Shaping a nanobody against a bacterial DUF6972 protein

The target is a bacterial DUF6972 domain-containing protein, and the sequence used here may be just one domain of it. The site combines the loop at the start of the chain with nearby strands and loops, offering a mix of hydrophobic and charged side chains.

The target sequence: MSGISRQITLDYRHVAKHLQDTPQMQRLLNRGIAAHVFKDEATMNRVAQAIIENGEFTGIIREYERYGMFFDEPVGYRISPDGSRIPLYYGEIKVNAHDQYHVIPRTRPSEE

The starting binder, a nanobody of 113 residues: DVQLQASGGGSVQAGGSLRLSCVASQNILSFNAMGWYRQVPGSQRERVALIWEDKTLYAGSVEGRFTISRDNAKNSIYLQMNNLKPEDSAVYYCRAIGRNSYWGQGTQVTVSS

This is the structural model for those sequences.
Amino acid sequence: MSGISRQITLDYRHVAKHLQDTPQMQRLLNRGIAAHVFKDEATMNRVAQAIIENGEFTGIIREYERYGMFFDEPVGYRISPDGSRIPLYYGEIKVNAHDQYHVIPRTRPSEE
Amino acid sequence: DVQLQASGGGSVQAGGSLRLSCVASQNILSFNAMGWYRQVPGSQRERVALIWEDKTLYAGSVEGRFTISRDNAKNSIYLQMNNLKPEDSAVYYCRAIGRNSYWGQGTQVTVSS
């Protein structure tokens, strides 16, 4: 059975860096770090809900439980500091030790 | 619907050892992970150790002193706690994490100096 039925709460501290055109995204790019961003907040919310309902547990990596699924269309982009972008088709929820979560678009499930 | 029964708590002097046990009412291989948490009054529960597949994870404050293990035939996980310190005094809870999450009843560990 996939999905997450237990109570988990959104960790708002990680939302802005995963949305396009935020100061948080721009700070990553200014440091030379690629940003993984959703198309918009509506997409972020839809992806998170889909994973909560149907996501597959993929392991515990860097102290986070990881749940995710592929989507038929891009949910976001990886934006490089030079402005280039790659479409992302995988969504991943990360759950910390306090049952707080955030969601990130990726190319594939996280690895060690 | 899943029941977890924790036991093995008690009082011990600093430097001593205790072994906690947690028995599940169903096959523990059906969970994504199981683990131990602890709570001091007035604080949130903190994660102490997790076990999943052939992997383990420990809080930094207990690494090298505590060992989590499981026995699939007995539907049980264990926490071997060595070189106990007064700071380890807490109520310890086992947890099973799957689609849902389940908690056992707490077992008190008290470490006196």
């Amino acid at each position: 059975m996939s999905g997450i039925s237990r109570q988990i709460t959104l960790d708002y501290r990680h939302v802005a860096k995963h949305l396009q055109d935020t100061p948080q995204m721009q700070r990553l790019l200014n440091r030379g770090i690629a940003a993984h961003v959703f198309k918009d907040e509506a997409t972020m919310n839809r992806v998170a809900q889909a994973i909560i309902e149907n996501g597959e547990f993929t392991g515990i990596i860097r102290e986070y439980e990881r749940y995710g699924m592929f989507f038929d269309e891009p949910v976001g982009y990886r934006i490089s500091p030079d402005g280039s972008r790659i479409p992302l088709y995988y969504g991943e929820i990360k759950v910390n030790a306090h049952d707080q979560y955030h969601v990130i678009p990726r190319t594939r499930p996280s690895e060690e | 619907d899943v029941q977890l029964q924790a036991s093995g708590g008690g009082s011990v002097q600093a430097g001593g050892s205790l072994r906690l046990s947690c028995v599940a009412s169903q096959n523990i291989l059906s969970f994504n992970a199981m683990g131990w948490y602890r709570q001091v009054p007035g604080s949130q529960r903190e994660r102490v150790a997790l076990i999943w597949e052939d992997k383990t994870l420990y809080a930094g404050s207990v690494e090298g002193r505590f060992t989590i293990s499981r026995d699939n035939a007995k539907n049980s996980i264990y926490l071997q706690m060595n070189n106990l310190k007064p700071e380890d005094s807490a109520v310890y809870y086992c947890r099973a994490i799957g689609r849902n999450s389940y908690w056992g009843q707490g077992t008190q560990v008290t470490v006196s100096s």

Every structure and binding outcome here is a computed prediction, with no assay behind it.

In the starting model, the binder's CDR1 loop sets Asn32 against target Phe57, while CDR2 brings Trp52 to target Ile60 and Leu57 to target Glu63. CDR3 runs along the target's first few residues. Salt bridges join binder Arg47 to target Glu63, and binder Arg95 to target Asp99. Each candidate applies changes chosen by a script to the best design so far.

The first candidate is Ala33Tyr, in CDR1, and computed against the starting design it is strongly negative for binding. Alanine only grazes target Ile60. With tyrosine, the model finds no reliable way to seat the binder, perhaps because the ring does not fit among its present neighbours.

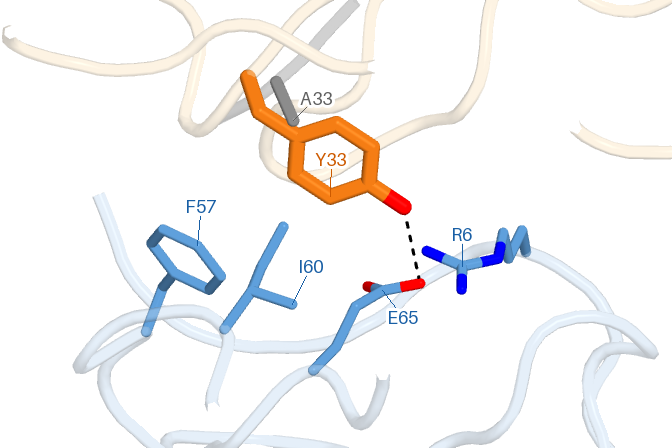
Ala33Tyr, with the old side chain in gray, the new one in orange, and target Arg6, Phe57, Ile60 and Glu65 in blue. Each close-up shows one of several predicted models, with close polar atoms joined by dashes; some don't hold up in repeat predictions, and the text doesn't count them.

Ile97Thr, in CDR3 of the starting design, seems to diminish predicted affinity sharply. Isoleucine rests against target Glu65, and the smaller, more polar threonine may leave that space poorly filled. No dependable complex emerges to check this, and the starting design stays.

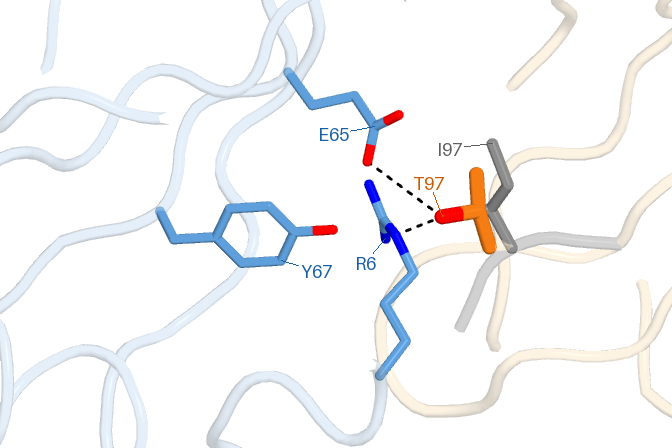
Ile97Thr beside target Arg6, Glu65 and Tyr67.

Combining the two as Ala33Tyr/Ile97Thr appears beneficial to predicted binding. Tyr33 now lies against target Phe57, Ile60 and Glu65 and hydrogen-bonds to that glutamate, a good use of a hydrophobic ring with a polar tip. Thr97 just brushes target Arg6, Glu65 and Tyr67. Since Ile97 also leaned on Glu65, a plausible reading is that threonine makes room and tyrosine fills it. Two changes that hurt separately help together, and both are carried forward.

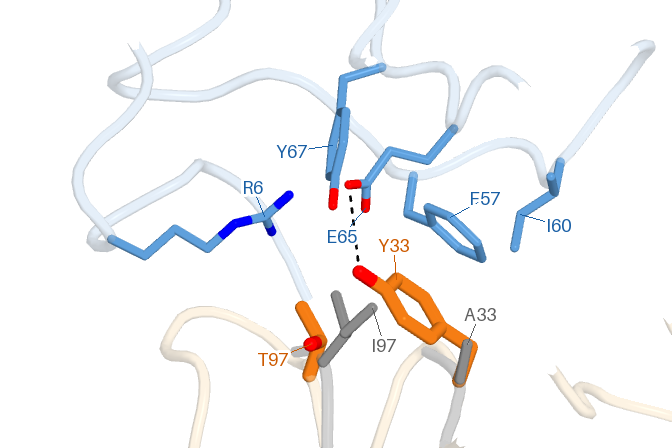
Ala33Tyr/Ile97Thr among target Arg6, Phe57, Ile60, Glu65 and Tyr67.

With Asn32Arg, in CDR1, the binder is predicted to hold the target far more tightly than the best design so far. Asparagine simply sits against target Phe57. Arginine keeps that contact, lies along and hydrogen-bonds to target Tyr67, and forms hydrogen bonds with the backbone of target Met1 and Gly3. Its length and donor-rich tip probably let it tie the target's opening loop to the strands. Elsewhere, binder Gln44 picks up target His98, and binder Asn100 meets target Ser5. Arg32 is kept, alongside Tyr33 and Thr97.

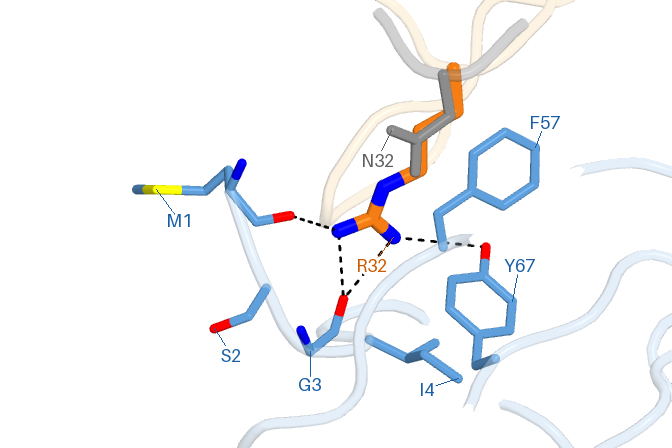
Asn32Arg with target Met1, Gly3, Phe57 and Tyr67.

As far as modelled binding goes, Arg32Tyr/Gly98Thr is highly detrimental. Tyr32 contacts target Met1, Phe57 and Tyr67 and hydrogen-bonds to the backbone of Ser2 and Gly3, but the bonds to Met1 and Tyr67 are gone. Binder Gln44, Asn100 and Ser101 lose contacts, although Tyr33 and Arg99 gain some. Position 98, in CDR3, has no lasting target contact either way, yet replacing glycine could reshape the loop, so neither change can be blamed alone.

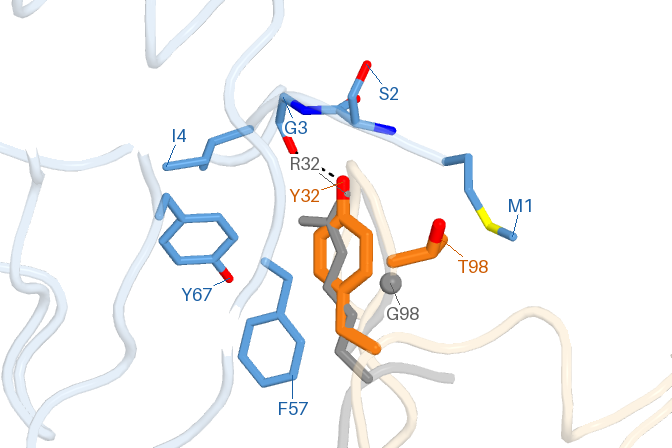
Arg32Tyr/Gly98Thr with target Met1, Ser2, Gly3, Phe57 and Tyr67.

Computed against the best design so far, Thr97Arg is strongly negative for binding. Threonine makes only glancing contact with target Arg6 and Glu65, and the arginine variant cannot be placed with confidence. A long, positive side chain might pair with the glutamate, but here it more likely crowds binder Tyr33 or repels target Arg6.

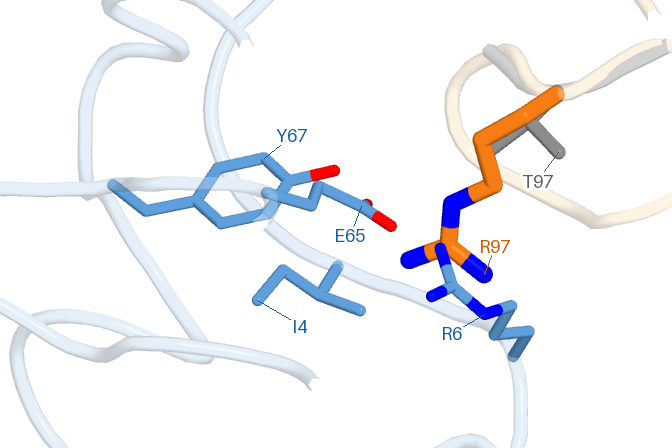
Thr97Arg laid onto the earlier design's pose, near target Ile4, Arg6, Glu65 and Tyr67.

Arg95Ala, at the base of CDR3, seems to cut predicted affinity severely. Arg95 forms a salt bridge with target Asp99 while sitting close to the like charge of target Arg6. Alanine can do neither, and the model no longer settles on a complex. The bridge is presumably worth more than the repulsion costs.

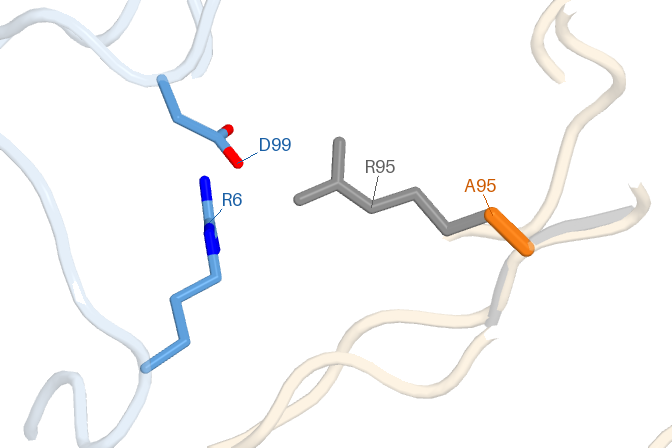
Arg95Ala laid onto the earlier design's pose, with target Arg6 and Asp99.

Arg32Met appears very detrimental to computed binding. Methionine is long and flexible, but its side chain cannot donate the hydrogen bonds that arginine makes to target Met1, Gly3 and Tyr67. No convincing arrangement is found, which suggests that reach alone is not enough here.

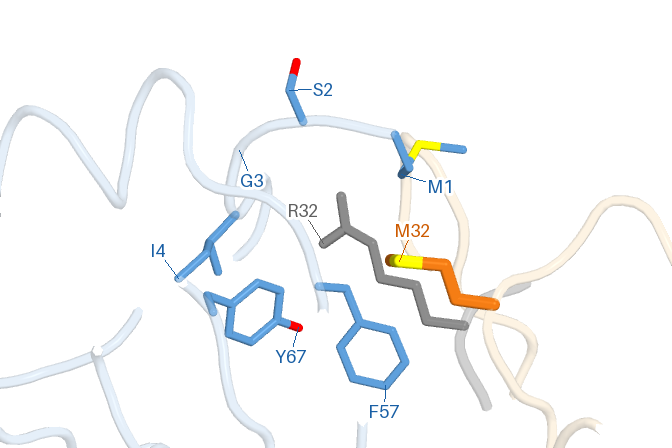
Arg32Met near target Met1, Gly3, Phe57 and Tyr67.

The Tyr33Arg variant is predicted to bind far less tightly than the best design so far. Tyrosine covers target Ile60 and hydrogen-bonds to target Glu65, whereas arginine yields no trustworthy complex. An opposite charge near Glu65 sounds attractive, but the ring's shape and hydrophobic surface probably matter more.

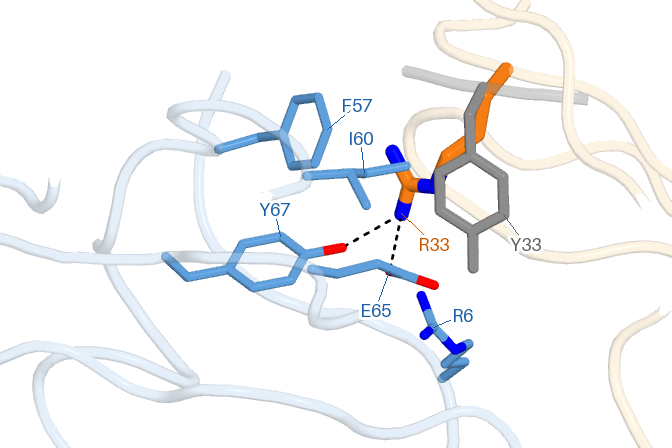
Tyr33Arg among target Phe57, Ile60, Glu65 and Tyr67.

For predicted binding, Leu50Trp/Ser101Ala, spanning CDR2 and CDR3, is detrimental. Leu50 hardly reaches target Ile60, while tryptophan presses against both Ile60 and Ala97. Position 101 stays on target Arg6. Binder Tyr37 gains a hydrogen bond to the target's Ala97 backbone, and Thr97 settles against Arg6. In exchange, binder Arg47 loses its hydrogen bond to the target's Glu63 backbone, and Gln44 and Asn100 lose contacts. The new packing apparently does not repay what it disturbs.

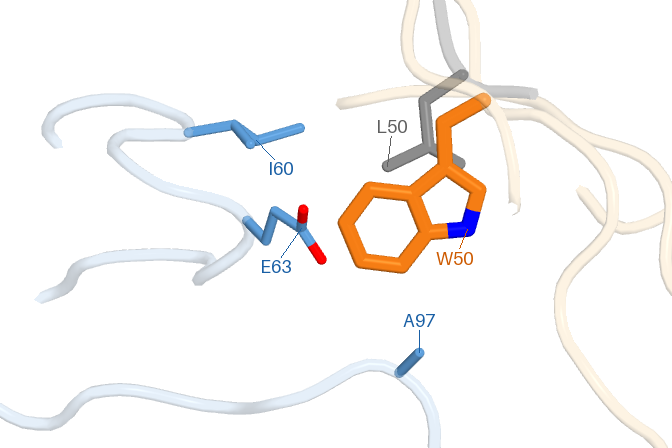
Leu50Trp beside target Ile60, Glu63 and Ala97.

Compared with the best design so far, Arg32His/Leu50Arg computes as heavily negative for binding. Histidine is probably too short to span the target's opening loop and Tyr67 as Arg32 does, and Arg50 would bring a charge near hydrophobic target Ile60. With both changed at once and no reliable structure, their effects cannot be separated.

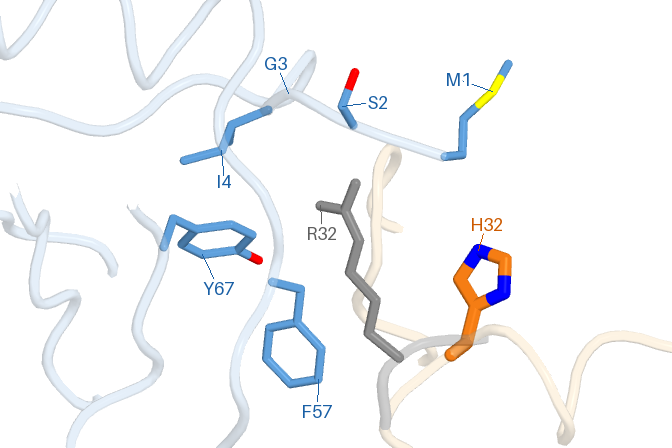
Arg32His laid onto the earlier design's pose, with target Met1, Gly3, Phe57 and Tyr67.

Ser101Asp, in CDR3, seems to weaken modelled affinity greatly. Like serine, aspartate touches target Arg6, but it also puts a negative charge close to target Asp99. Binder Arg32 loses its hydrogen bonds to target Met1 and Tyr67, now merely leaning on Met1. Repulsion at one spot may be shifting the wider interface.

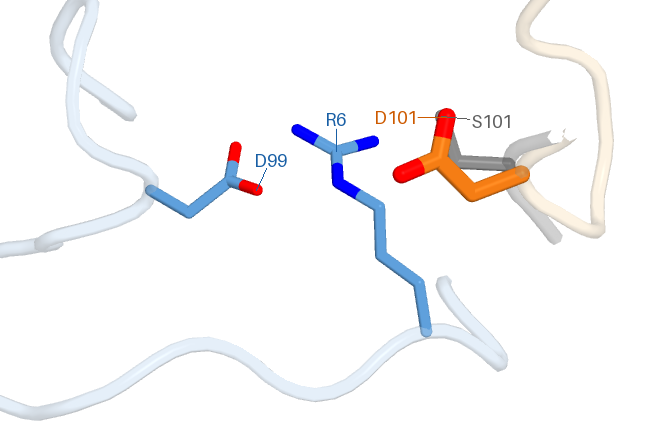
Ser101Asp with target Arg6 and Asp99.

Leu50Tyr appears highly detrimental to predicted binding. Leucine's faint contact with target Ile60 might suggest spare room, but the tyrosine variant has no well-defined placement. There are no new contacts to explain the loss, though it fits the idea that bulk is unwelcome at position 50.

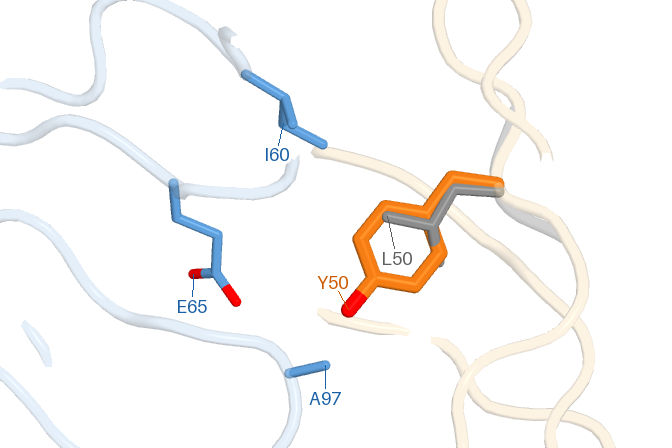
Leu50Tyr near target Ile60, Glu65 and Ala97.

The complex with Leu57Phe/Ser101Ala is expected to be much looser than with the best design so far. Locally little changes, as position 57 still meets target Glu63 and position 101 still meets target Arg6. However, binder Arg47 loses its salt bridge to Glu63, and Arg32 its hydrogen bonds to target Met1 and Tyr67. Added packing against target Met1 and Gly3 seems poor compensation, and either change could be responsible.

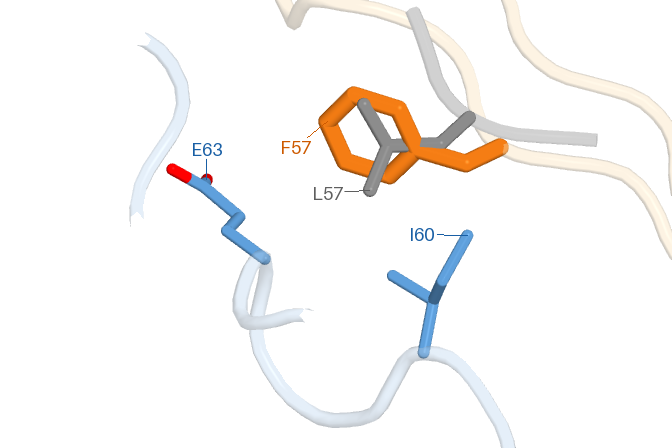
Leu57Phe beside target Ile60 and Glu63.

Where computed binding is concerned, the CDR3 pair Arg99Thr/Ser101Gln is very detrimental. Thr99 keeps the contact with target Met1 and the backbone pairing with Ser5, but drops arginine's hydrogen bond to the target's Ser2 backbone. Gln101 remains against target Arg6. Binder Arg32 also lets go of target Tyr67, and Gln44 of His98, so the pair may loosen the grip well beyond CDR3.

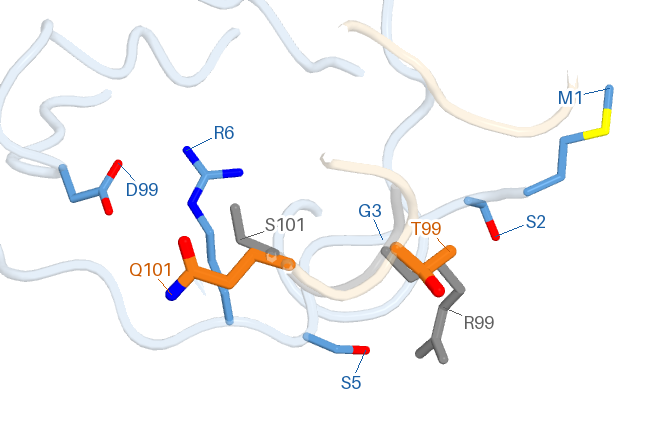
Arg99Thr/Ser101Gln with target Met1, Ser2, Ser5, Arg6 and Asp99.

Trp52Tyr, in CDR2, computes as strongly negative for binding against the best design so far. Tryptophan rests on target Ile60, and tyrosine keeps that contact while adding Phe57 and Gly59. Binder Lys55 gains a salt bridge to target Glu112 and Arg99 reaches target Gly3, while only Gln44's contact with target His98 disappears. The contacts do not explain so large a drop.

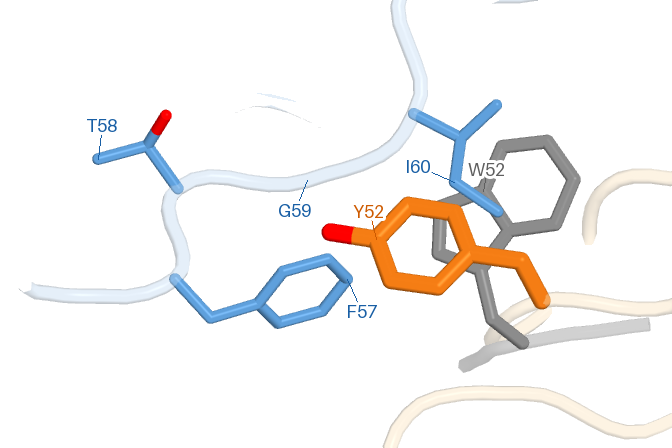
Trp52Tyr near target Phe57, Thr58, Gly59 and Ile60.

Leu57Phe/Thr97Ser seems to lower predicted affinity steeply, and gives no credible complex. Phenylalanine adds bulk where leucine meets target Glu63, while serine removes a methyl group near target Arg6 and Glu65. Both candidates containing Phe57 fare badly, but neither tests it alone.

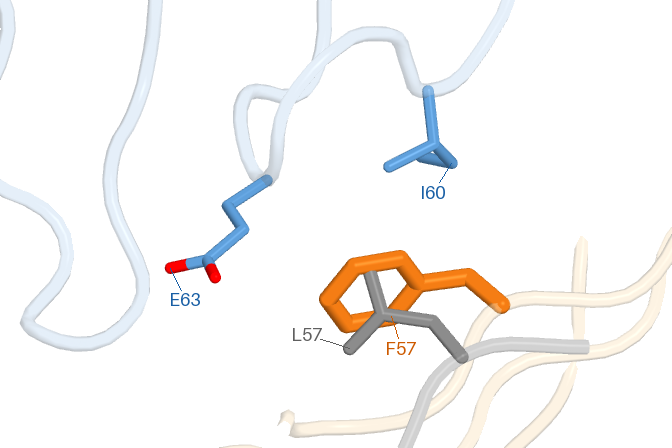
Leu57Phe with target Ile60 and Glu63.

The best design overall is Asn32Arg/Ala33Tyr/Ile97Thr. It is predicted to bind far better than the starting nanobody, and its interface is modelled with confidence.

Its sequence: DVQLQASGGGSVQAGGSLRLSCVASQNILSFRYMGWYRQVPGSQRERVALIWEDKTLYAGSVEGRFTISRDNAKNSIYLQMNNLKPEDSAVYYCRATGRNSYWGQGTQVTVSS

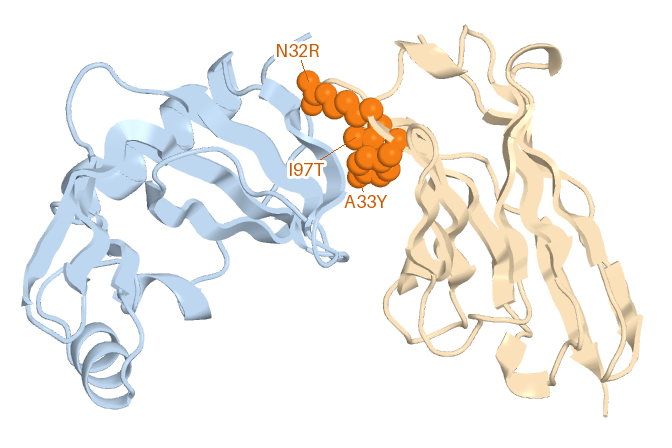
The whole final complex, with the target in pale blue, the binder in pale orange and the Asn32Arg/Ala33Tyr/Ile97Thr side chains as orange spheres.

Against this target, the predictions favor a binder that holds the opening loop and the neighbouring strands together. Binder position 32 does best with arginine, a long hydrogen-bond donor that reaches both the loop's backbone and target Tyr67. Position 33 favors tyrosine over target Ile60 and Glu65, provided that threonine accompanies it at 97. Around them, the models support keeping binder Arg95 and Arg47 for target Asp99 and Glu63, Arg99 along the opening loop, and the hydrophobic Trp52 and Leu57.

The predictions disfavor arginine at binder position 33 or 97, a negative charge at 101, and larger side chains at 50. They also caution against trading established hydrogen bonds and salt bridges for extra packing, and against judging neighbouring changes only one at a time.